Side-chain replacements in a minibinder against lobster ferric-chelate reductase 1-like 3

The target was ferric-chelate reductase 1-like 3 from Homarus americanus, or possibly one domain of it.

Target sequence: MGQRLTVCAVVLISVLSVQGWPGGAPSNICFEGYVPNHGNTVGITNNNYKIEIKRLTNNNFGVELSHPTNSLFRGFLIYPVDITETPIGGGEFTNLDTNTKNFSCNGVSLITHTNNSLKQTVLAEYKTTTTEPAGFKAVVVITDHEDYYILSSLNQ

Starting minibinder, 64 residues: MVTRKELGMMFDQFFEQMDEMMEQMDQAEGEEAEELEREFEEMTSEQLQQMFAAMNQVERAEQQ

The two are predicted to dock like this:
Amino acid sequence: MGQRLTVCAVVLISVLSVQGWPGGAPSNICFEGYVPNHGNTVGITNNNYKIEIKRLTNNNFGVELSHPTNSLFRGFLIYPVDITETPIGGGEFTNLDTNTKNFSCNGVSLITHTNNSLKQTVLAEYKTTTTEPAGFKAVVVITDHEDYYILSSLNQ
Amino acid sequence: MVTRKELGMMFDQFFEQMDEMMEQMDQAEGEEAEELEREFEEMTSEQLQQMFAAMNQVERAEQQ
Repeated sequence: MGQRLTVCAVVLISVLSVQGWPGGAPSNICFEGYVPNHGNTVGITNNNYKIEIKRLTNNNFGVELSHPTNSLFRGFLIYPVDITETPIGGGEFTNLDTNTKNFSCNGVSLITHTNNSLKQTVLAEYKTTTTEPAGFKAVVVITDHEDYYILSSLNQ
Repeated sequence: MVTRKELGMMFDQFFEQMDEMMEQMDQAEGEEAEELEREFEEMTSEQLQQMFAAMNQVERAEQQ
């Protein structure tokens, strides 16, 4: 039972006590003050992980996170963006595999992993309802705290 | 100022929290599940805000 488990327990207790407003805390703060930079996070690594989009139908996009030589990763967070790379709503991820869970915040649909297994590819579909995304961004986590990349389909 | 390692630890904490929330949702039923879902949405929103603010700092520092 490490210090990390103690912190998690405290966080769960705090969640139960956070209800101070009628109707709960505001759920729309997720992206407040975020001013995205275009492109992948720059580093000295030879990062070839990529996130790609492909239109499947008028209102449906295929989204793929992969590596050209099949390098593995443990975790991911993927979300739709507009041309400024700001997270955007107006659609929803569908056709998820068992390694992928969707959730939403402020009308933005996001997907993340359900387990820490090593993965080779994430494939998902994104169905538009009101707004077409310009692209997708991803956080991909390979093994540890410094071994991750922030990717954009817009700068590829 | 948030460092690259600190942002990575925030990603790990977020993913651990999501895993814990999914476990609790799998065990909950009825009104308990609805209450947990609402609480988790609020907690997720706060965590995302912190993560995206930290991503801003790291991305700008690395984009020189």

All structures and binding effects described here were computed, and none was measured.

The first mutant combined M18Q, D19E and T44N and, judged against the starting design, was predicted to bind better. In the binder's first helix, Met18 had rested on target Phe103, whereas Gln18 hydrogen-bonded to target Lys101 and lay against Thr112. Binder Asp19 had only grazed target Thr114, while the longer Glu19 hydrogen-bonded to His113 and met Asn115 and Asn116. In the second helix, Asn44 kept the contact that Thr44 had made with target Phe103. Polar groups probably suited the lysine and histidine, though this mutant could not apportion the credit. All three replacements were carried forward.

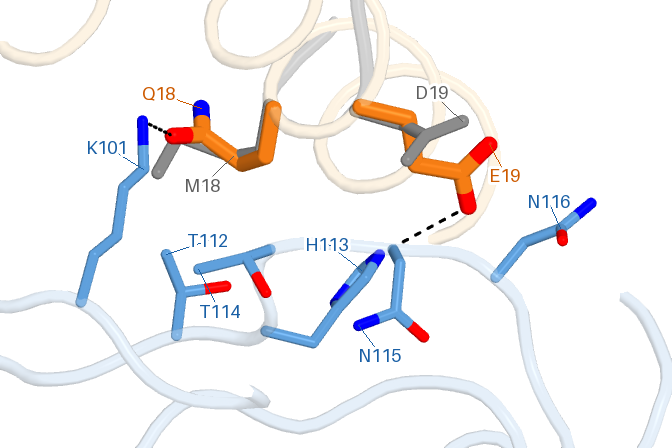
M18Q and D19E near target Lys101, His113 and Asn116, with the old binder laid onto the new pose, old side chains gray, new ones orange and target residues blue. Dashes in these pictures mark polar contacts in a single prediction; the discussion ignores those that don't recur across predictions.

For M51W, the predicted effect on binding was strongly unfavorable relative to the best design so far. Met51, in the binder's second helix, had made only marginal contact with target Leu77, and with tryptophan there no reliable complex was obtained. The rigid indole may have needed more room than the flexible methionine. The replacement was dropped.

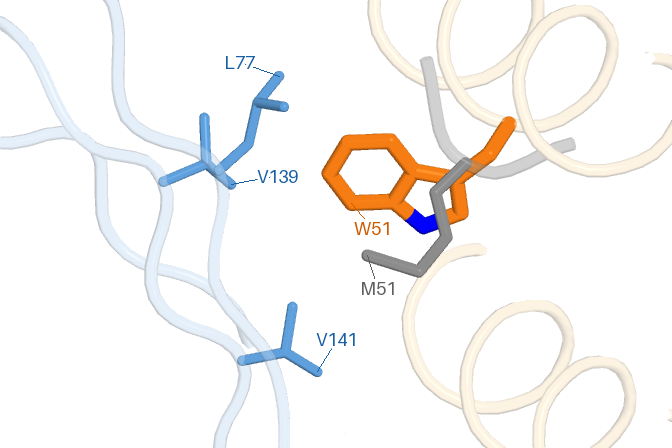
M51W beside target Leu77, Val139 and Val141.

With G8R, S45A and E59I together, predicted affinity fell sharply, and no binding arrangement could be assigned with confidence. Binder Gly8 and Ser45 had scarcely touched the target, but Glu59 had formed a salt bridge with target Lys137 and a hydrogen bond to the backbone of Asn37. Isoleucine could supply neither, although the added bulk of Arg8 or the lost hydroxyl of Ser45 might also have mattered. None was kept.

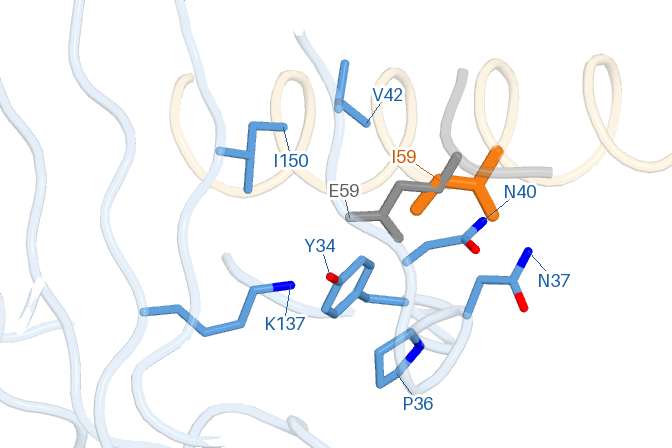
E59I laid onto the earlier design's pose, near target Asn37, Val42 and Lys137.

With F11Y, the modelled complex seemed far more loosely bound, and its geometry was uncertain. Phe11, in the binder's first helix, had sat against target Val139, Tyr148 and Ile150. Tyrosine adds only a hydroxyl, which suggested that this largely nonpolar patch offered too little space or no hydrogen-bonding partner. Phenylalanine was retained.

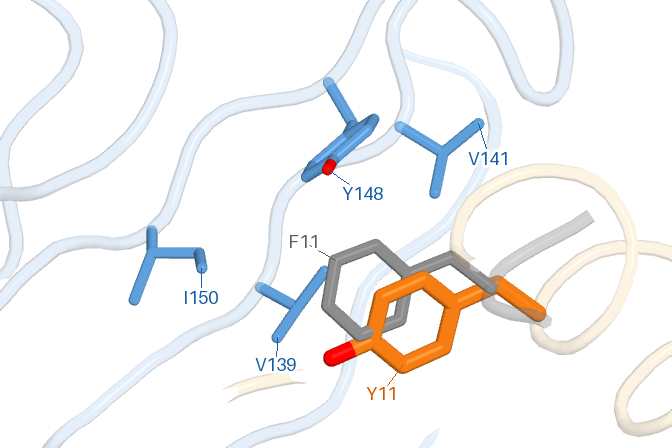
F11Y among target Val139, Val141, Tyr148 and Ile150.

Within the binder, M22L decreased the predicted affinity. Met22, in the first helix, had contacted target Thr114, and Leu22 touched both Thr114 and Lys101. However, binder Gln18 lost its hydrogen bond and packing with that lysine, and binder Phe14 lost target Phe103. The branched hydrocarbon appeared to disturb a useful polar interaction, at a cost that new nonpolar contacts elsewhere did not repay. It was not adopted.

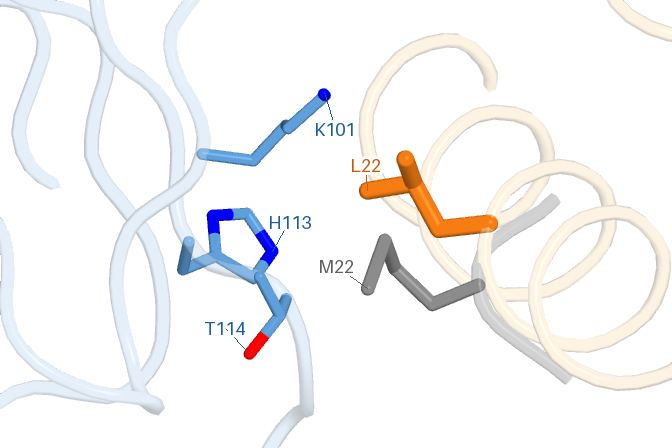
M22L near target Lys101, His113 and Thr114.

Judged against the best design so far, R4D was predicted to confer greatly diminished binding. Arg4, near the start of the binder's first helix, had lain along target Tyr148 and hydrogen-bonded to its backbone. The mutant had no dependable bound structure. Aspartate is short, cannot donate a side-chain hydrogen bond to a carbonyl, and would put a negative charge near target Glu146, any of which could explain the loss. Arginine stayed.

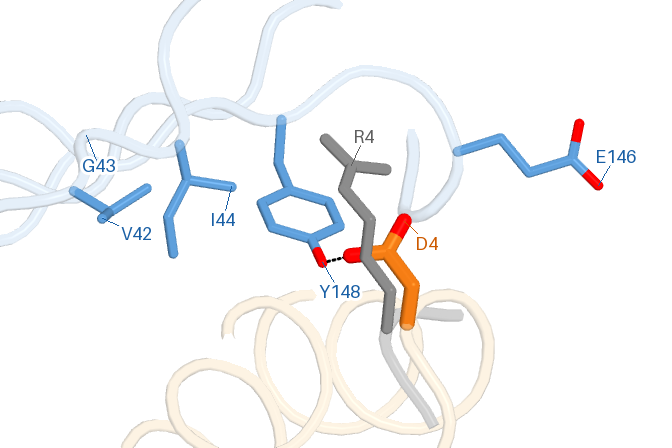
R4D near target Ile44, Glu146 and Tyr148.

For M22T, the computed effect on binding was favorable. Binder Thr22 preserved the methionine's contact with target Thr114 and added a hydrogen bond to Lys101. At the far end of the interface, binder Glu59 and Gln63 lost their contacts with target Asn40. Taken with the leucine result, this suggested that a small polar side chain suited the lysine better than a hydrocarbon did. M22T was carried forward.

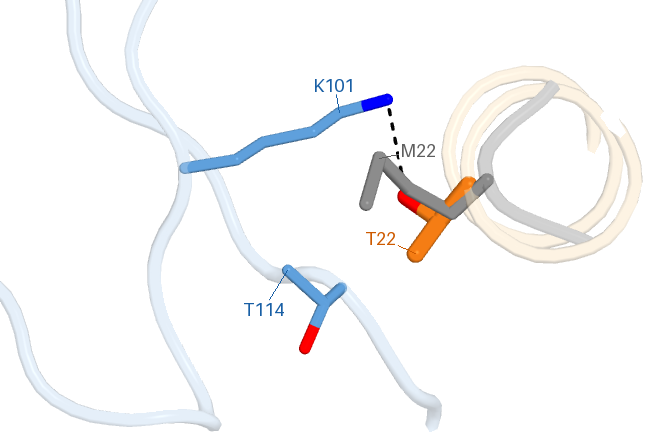
M22T beside target Lys101 and Thr114, with the old binder laid onto the new pose.

When F15L, T22S and Q49W were combined, expected affinity dropped steeply and the binder could not be placed reliably. Binder Phe15 had covered target Gly75, Phe76, Leu77, His113 and Val141, a surface that leucine would probably fill less well. Ser22 kept a hydroxyl but lacked threonine's methyl group. Binder Gln49 had rested on target Ile29 and Cys30, with a backbone-to-backbone hydrogen bond to the latter that a bulky tryptophan might have disrupted. The causes could not be separated, and all three were discarded.

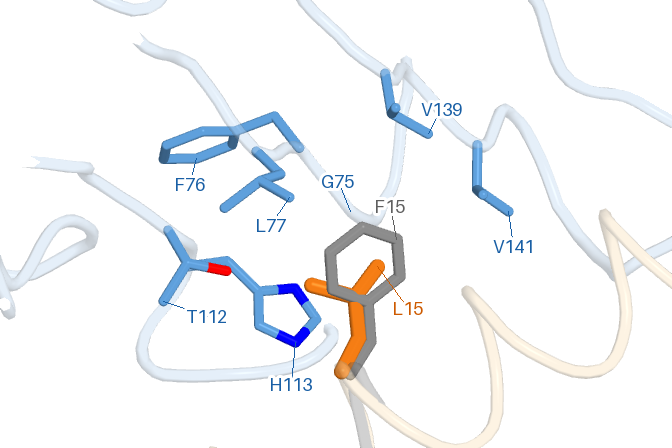
F15L laid onto the earlier design's pose, near target Phe76, Leu77, His113 and Val141.

With L7V, the complex was predicted to be much more loosely bound. Val7, in the binder's first helix, still touched target Tyr148 as Leu7 had. However, binder Arg4 lost its backbone hydrogen bond to that tyrosine, and binder Glu19 lost contact with target His113. Valine is shorter and less suited to a helix, so it may have altered how the whole helix sat. Leucine was retained.

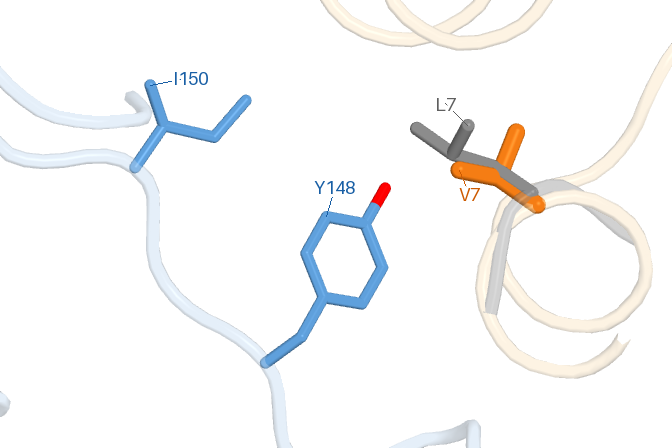
L7V beside target Tyr148 and Ile150.

Within the binder, M21R, Q50Y and E59D together greatly decreased the predicted affinity, leaving no credible bound arrangement. Met21 had only brushed target Lys101, and Gln50 had made no persistent contact. Arg21 would bring a like charge near that lysine, while Asp59 might fall short of the salt bridge that Glu59 had made with target Lys137. Neither explanation was tested alone, and the mutant was set aside.

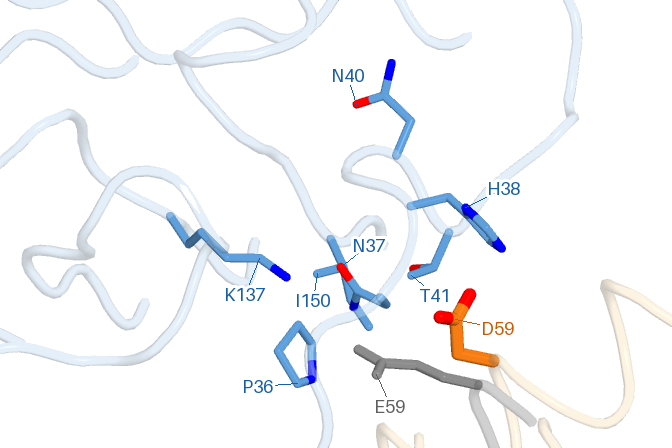
E59D near target Asn37, Lys137 and Ile150.

Judged against the best design so far, F15L, E23R and M43Y together conferred much weaker predicted binding. Binder positions 23 and 43 made no lasting target contact before or after. Binder Leu15 kept target Gly75, His113 and Val141, but exchanged Phe76 and Leu77 for the more polar Arg74 and Asn116. Hydrogen bonds from binder Asp12 to the backbone of target His145 and from Glu19 to target His113 also disappeared, although Glu19 gained one to Asn116. Loss of the aromatic ring was a plausible cause, but was not isolated. None of the three was kept.

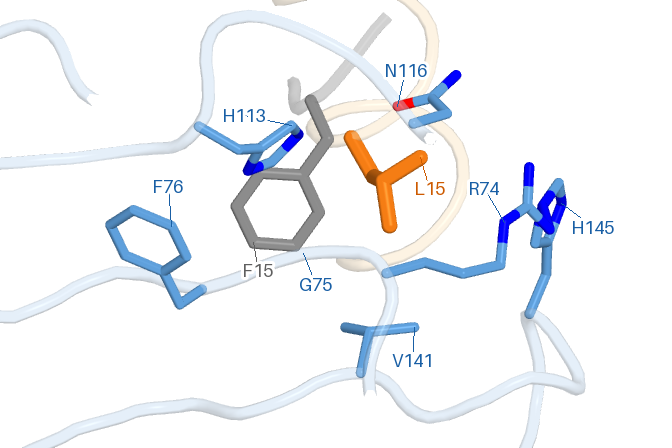
F15L near target Arg74, Phe76, His113 and Asn116.

For N56P, the predicted effect on binding was favorable. Asn56, in the binder's second helix, had hydrogen-bonded to the backbone of target Gly33 and Val35. Pro56 gave up those bonds but still lay against Tyr34 and Val35, and its backbone hydrogen-bonded to target Asn37. Binder Ser45 and Gln49 gained hydrogen bonds to the backbone of target Cys30 and Glu32, respectively. Proline usually disrupts helices, but here it may have adjusted this one to follow the target loop more closely. It was carried forward.

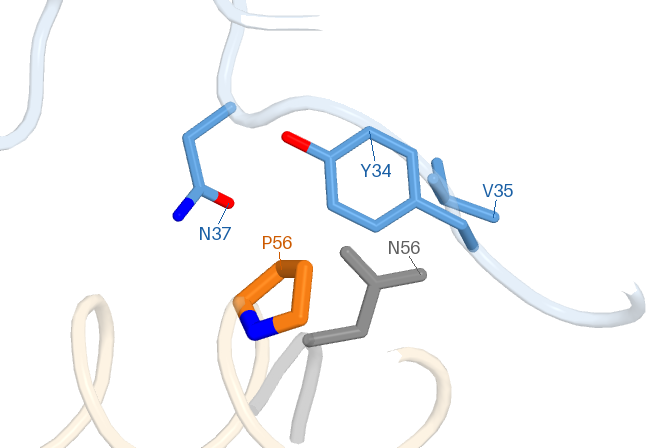
N56P beside target Tyr34, Val35 and Asn37, with the old binder laid onto the new pose.

When M21Y, F52W and A53G were introduced, predicted affinity decreased greatly. Binder Tyr21, like the methionine, hardly reached target Lys101. Binder Phe52 had nestled among target Phe31, Tyr34, Tyr79 and Pro87, whereas Trp52 left the first two and met Val108 and Leu110. Gly53 lost the alanine's contact with target Gly33. The binder shifted, and its Thr22 and Ser45 lost hydrogen bonds to target Lys101 and Cys30. An oversized ring or a helix loosened by glycine could have been responsible. The mutant was discarded.

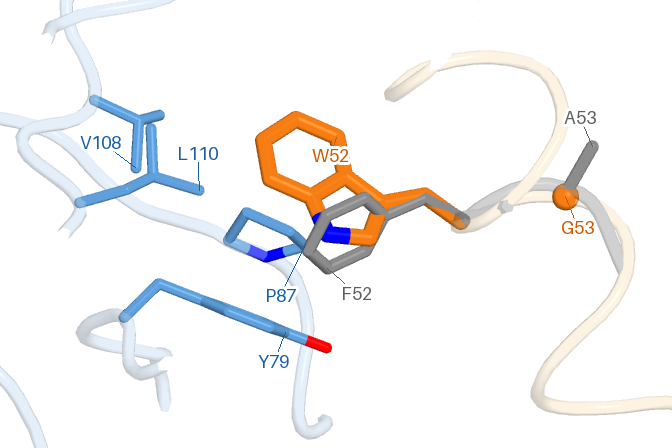
F52W and A53G near target Tyr79, Pro87, Val108 and Leu110, with the old binder laid onto the new pose.

With E19D, the modelled complex seemed more loosely bound. This replacement restored the binder's original aspartate, which touched target Asn115 and hydrogen-bonded to Asn116 but no longer reached His113. Binder Ala53 also lost its contact with the target, and Pro56 its hydrogen bond. Because the charge was unchanged, the result pointed to the value of glutamate's extra length and suggested that D19E had contributed to the first mutant's gain. Glu19 was retained.

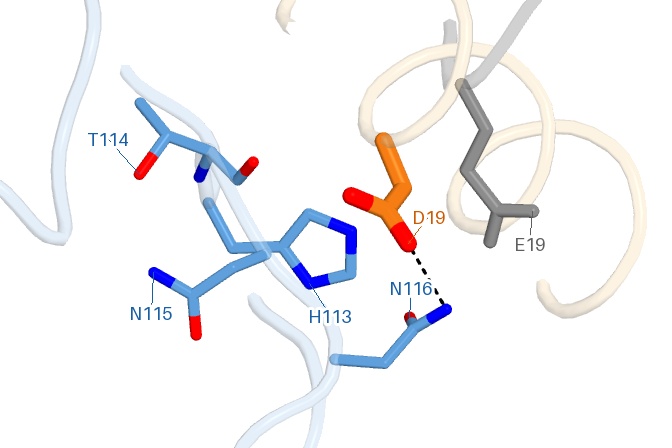
E19D near target His113, Thr114, Asn115 and Asn116.

Within the binder, D12F, E46F and F52T together lowered the predicted affinity sharply, and no trustworthy complex emerged. Asp12 had hydrogen-bonded to both the side chain and backbone of target His145, which a phenyl ring could not do. Glu46 had been only in slight contact with target Ile29. Thr52 was probably too small for the aromatic site that Phe52 had occupied. Either major loss might have sufficed, and none of the replacements was adopted.

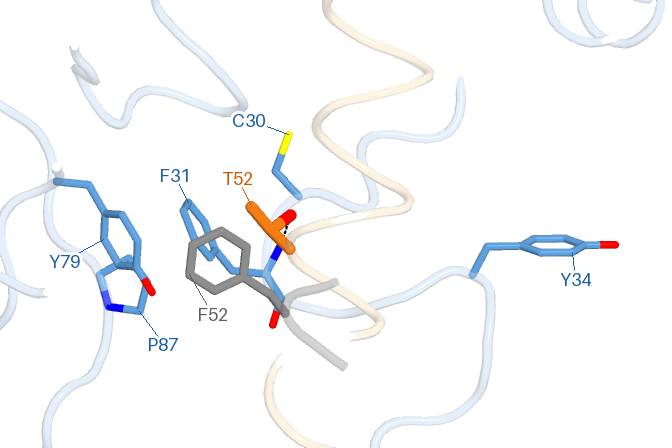
F52T among target Phe31, Tyr34, Tyr79 and Pro87.

Judged against the best design so far, L7Y was predicted to confer greatly diminished binding. Binder Tyr7 kept the leucine's contact with target Tyr148, but the neighboring binder Phe11 moved from target Tyr148 and Ile150 to Leu77 and Val141. Binder Asp12 also lost contact with target Asp144. The larger ring seemed to displace Phe11, and together with the valine result this suggested a narrow tolerance for size and shape at position 7. Leucine was kept.

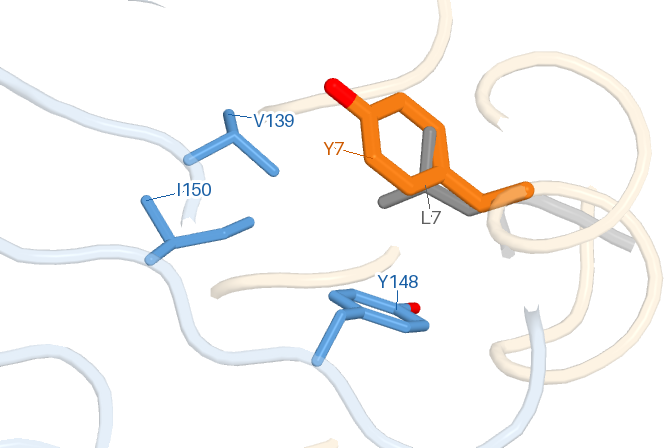
L7Y near target Val139, Tyr148 and Ile150.

The best design overall carried M18Q, D19E, M22T, T44N and N56P. It was predicted to bind far better than the starting design, and its interface was modelled with confidence.

Final sequence: MVTRKELGMMFDQFFEQQEEMTEQMDQAEGEEAEELEREFEEMNSEQLQQMFAAMPQVERAEQQ

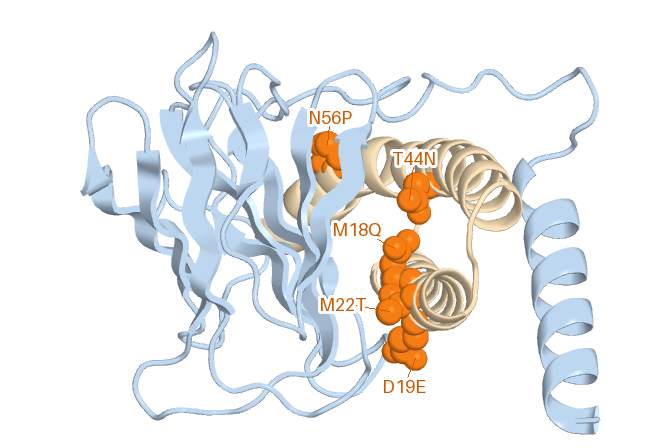
The final complex, with the target pale blue, the binder pale orange and the side chains that differ from the start shown as orange spheres.

Overall, the predictions favored closely fitted nonpolar side chains flanked by polar ones of the right reach. Single replacements supported binder Arg4 and Leu7 at target Tyr148, and an unmodified phenyl ring at binder position 11 against target Val139, Tyr148 and Ile150. They also favored a long acidic side chain at position 19 for target His113, a small hydroxyl-bearing threonine at 22 for target Lys101, and proline at 56 against target Tyr34 and Val35.

Support for the other positions came only from contacts and combined replacements. These pointed to binder Phe15 on target Phe76 and Leu77, Phe52 among target Phe31, Tyr34 and Tyr79, and Gln49 along the target loop at Cys30. They likewise pointed to binder Asp12, Gln18 and Glu59 as polar partners for target His145, Lys101 and Lys137, respectively. The predictions disfavored aspartate at binder positions 4 and 19, valine or tyrosine at 7, tyrosine at 11, leucine at 22 and tryptophan at 51.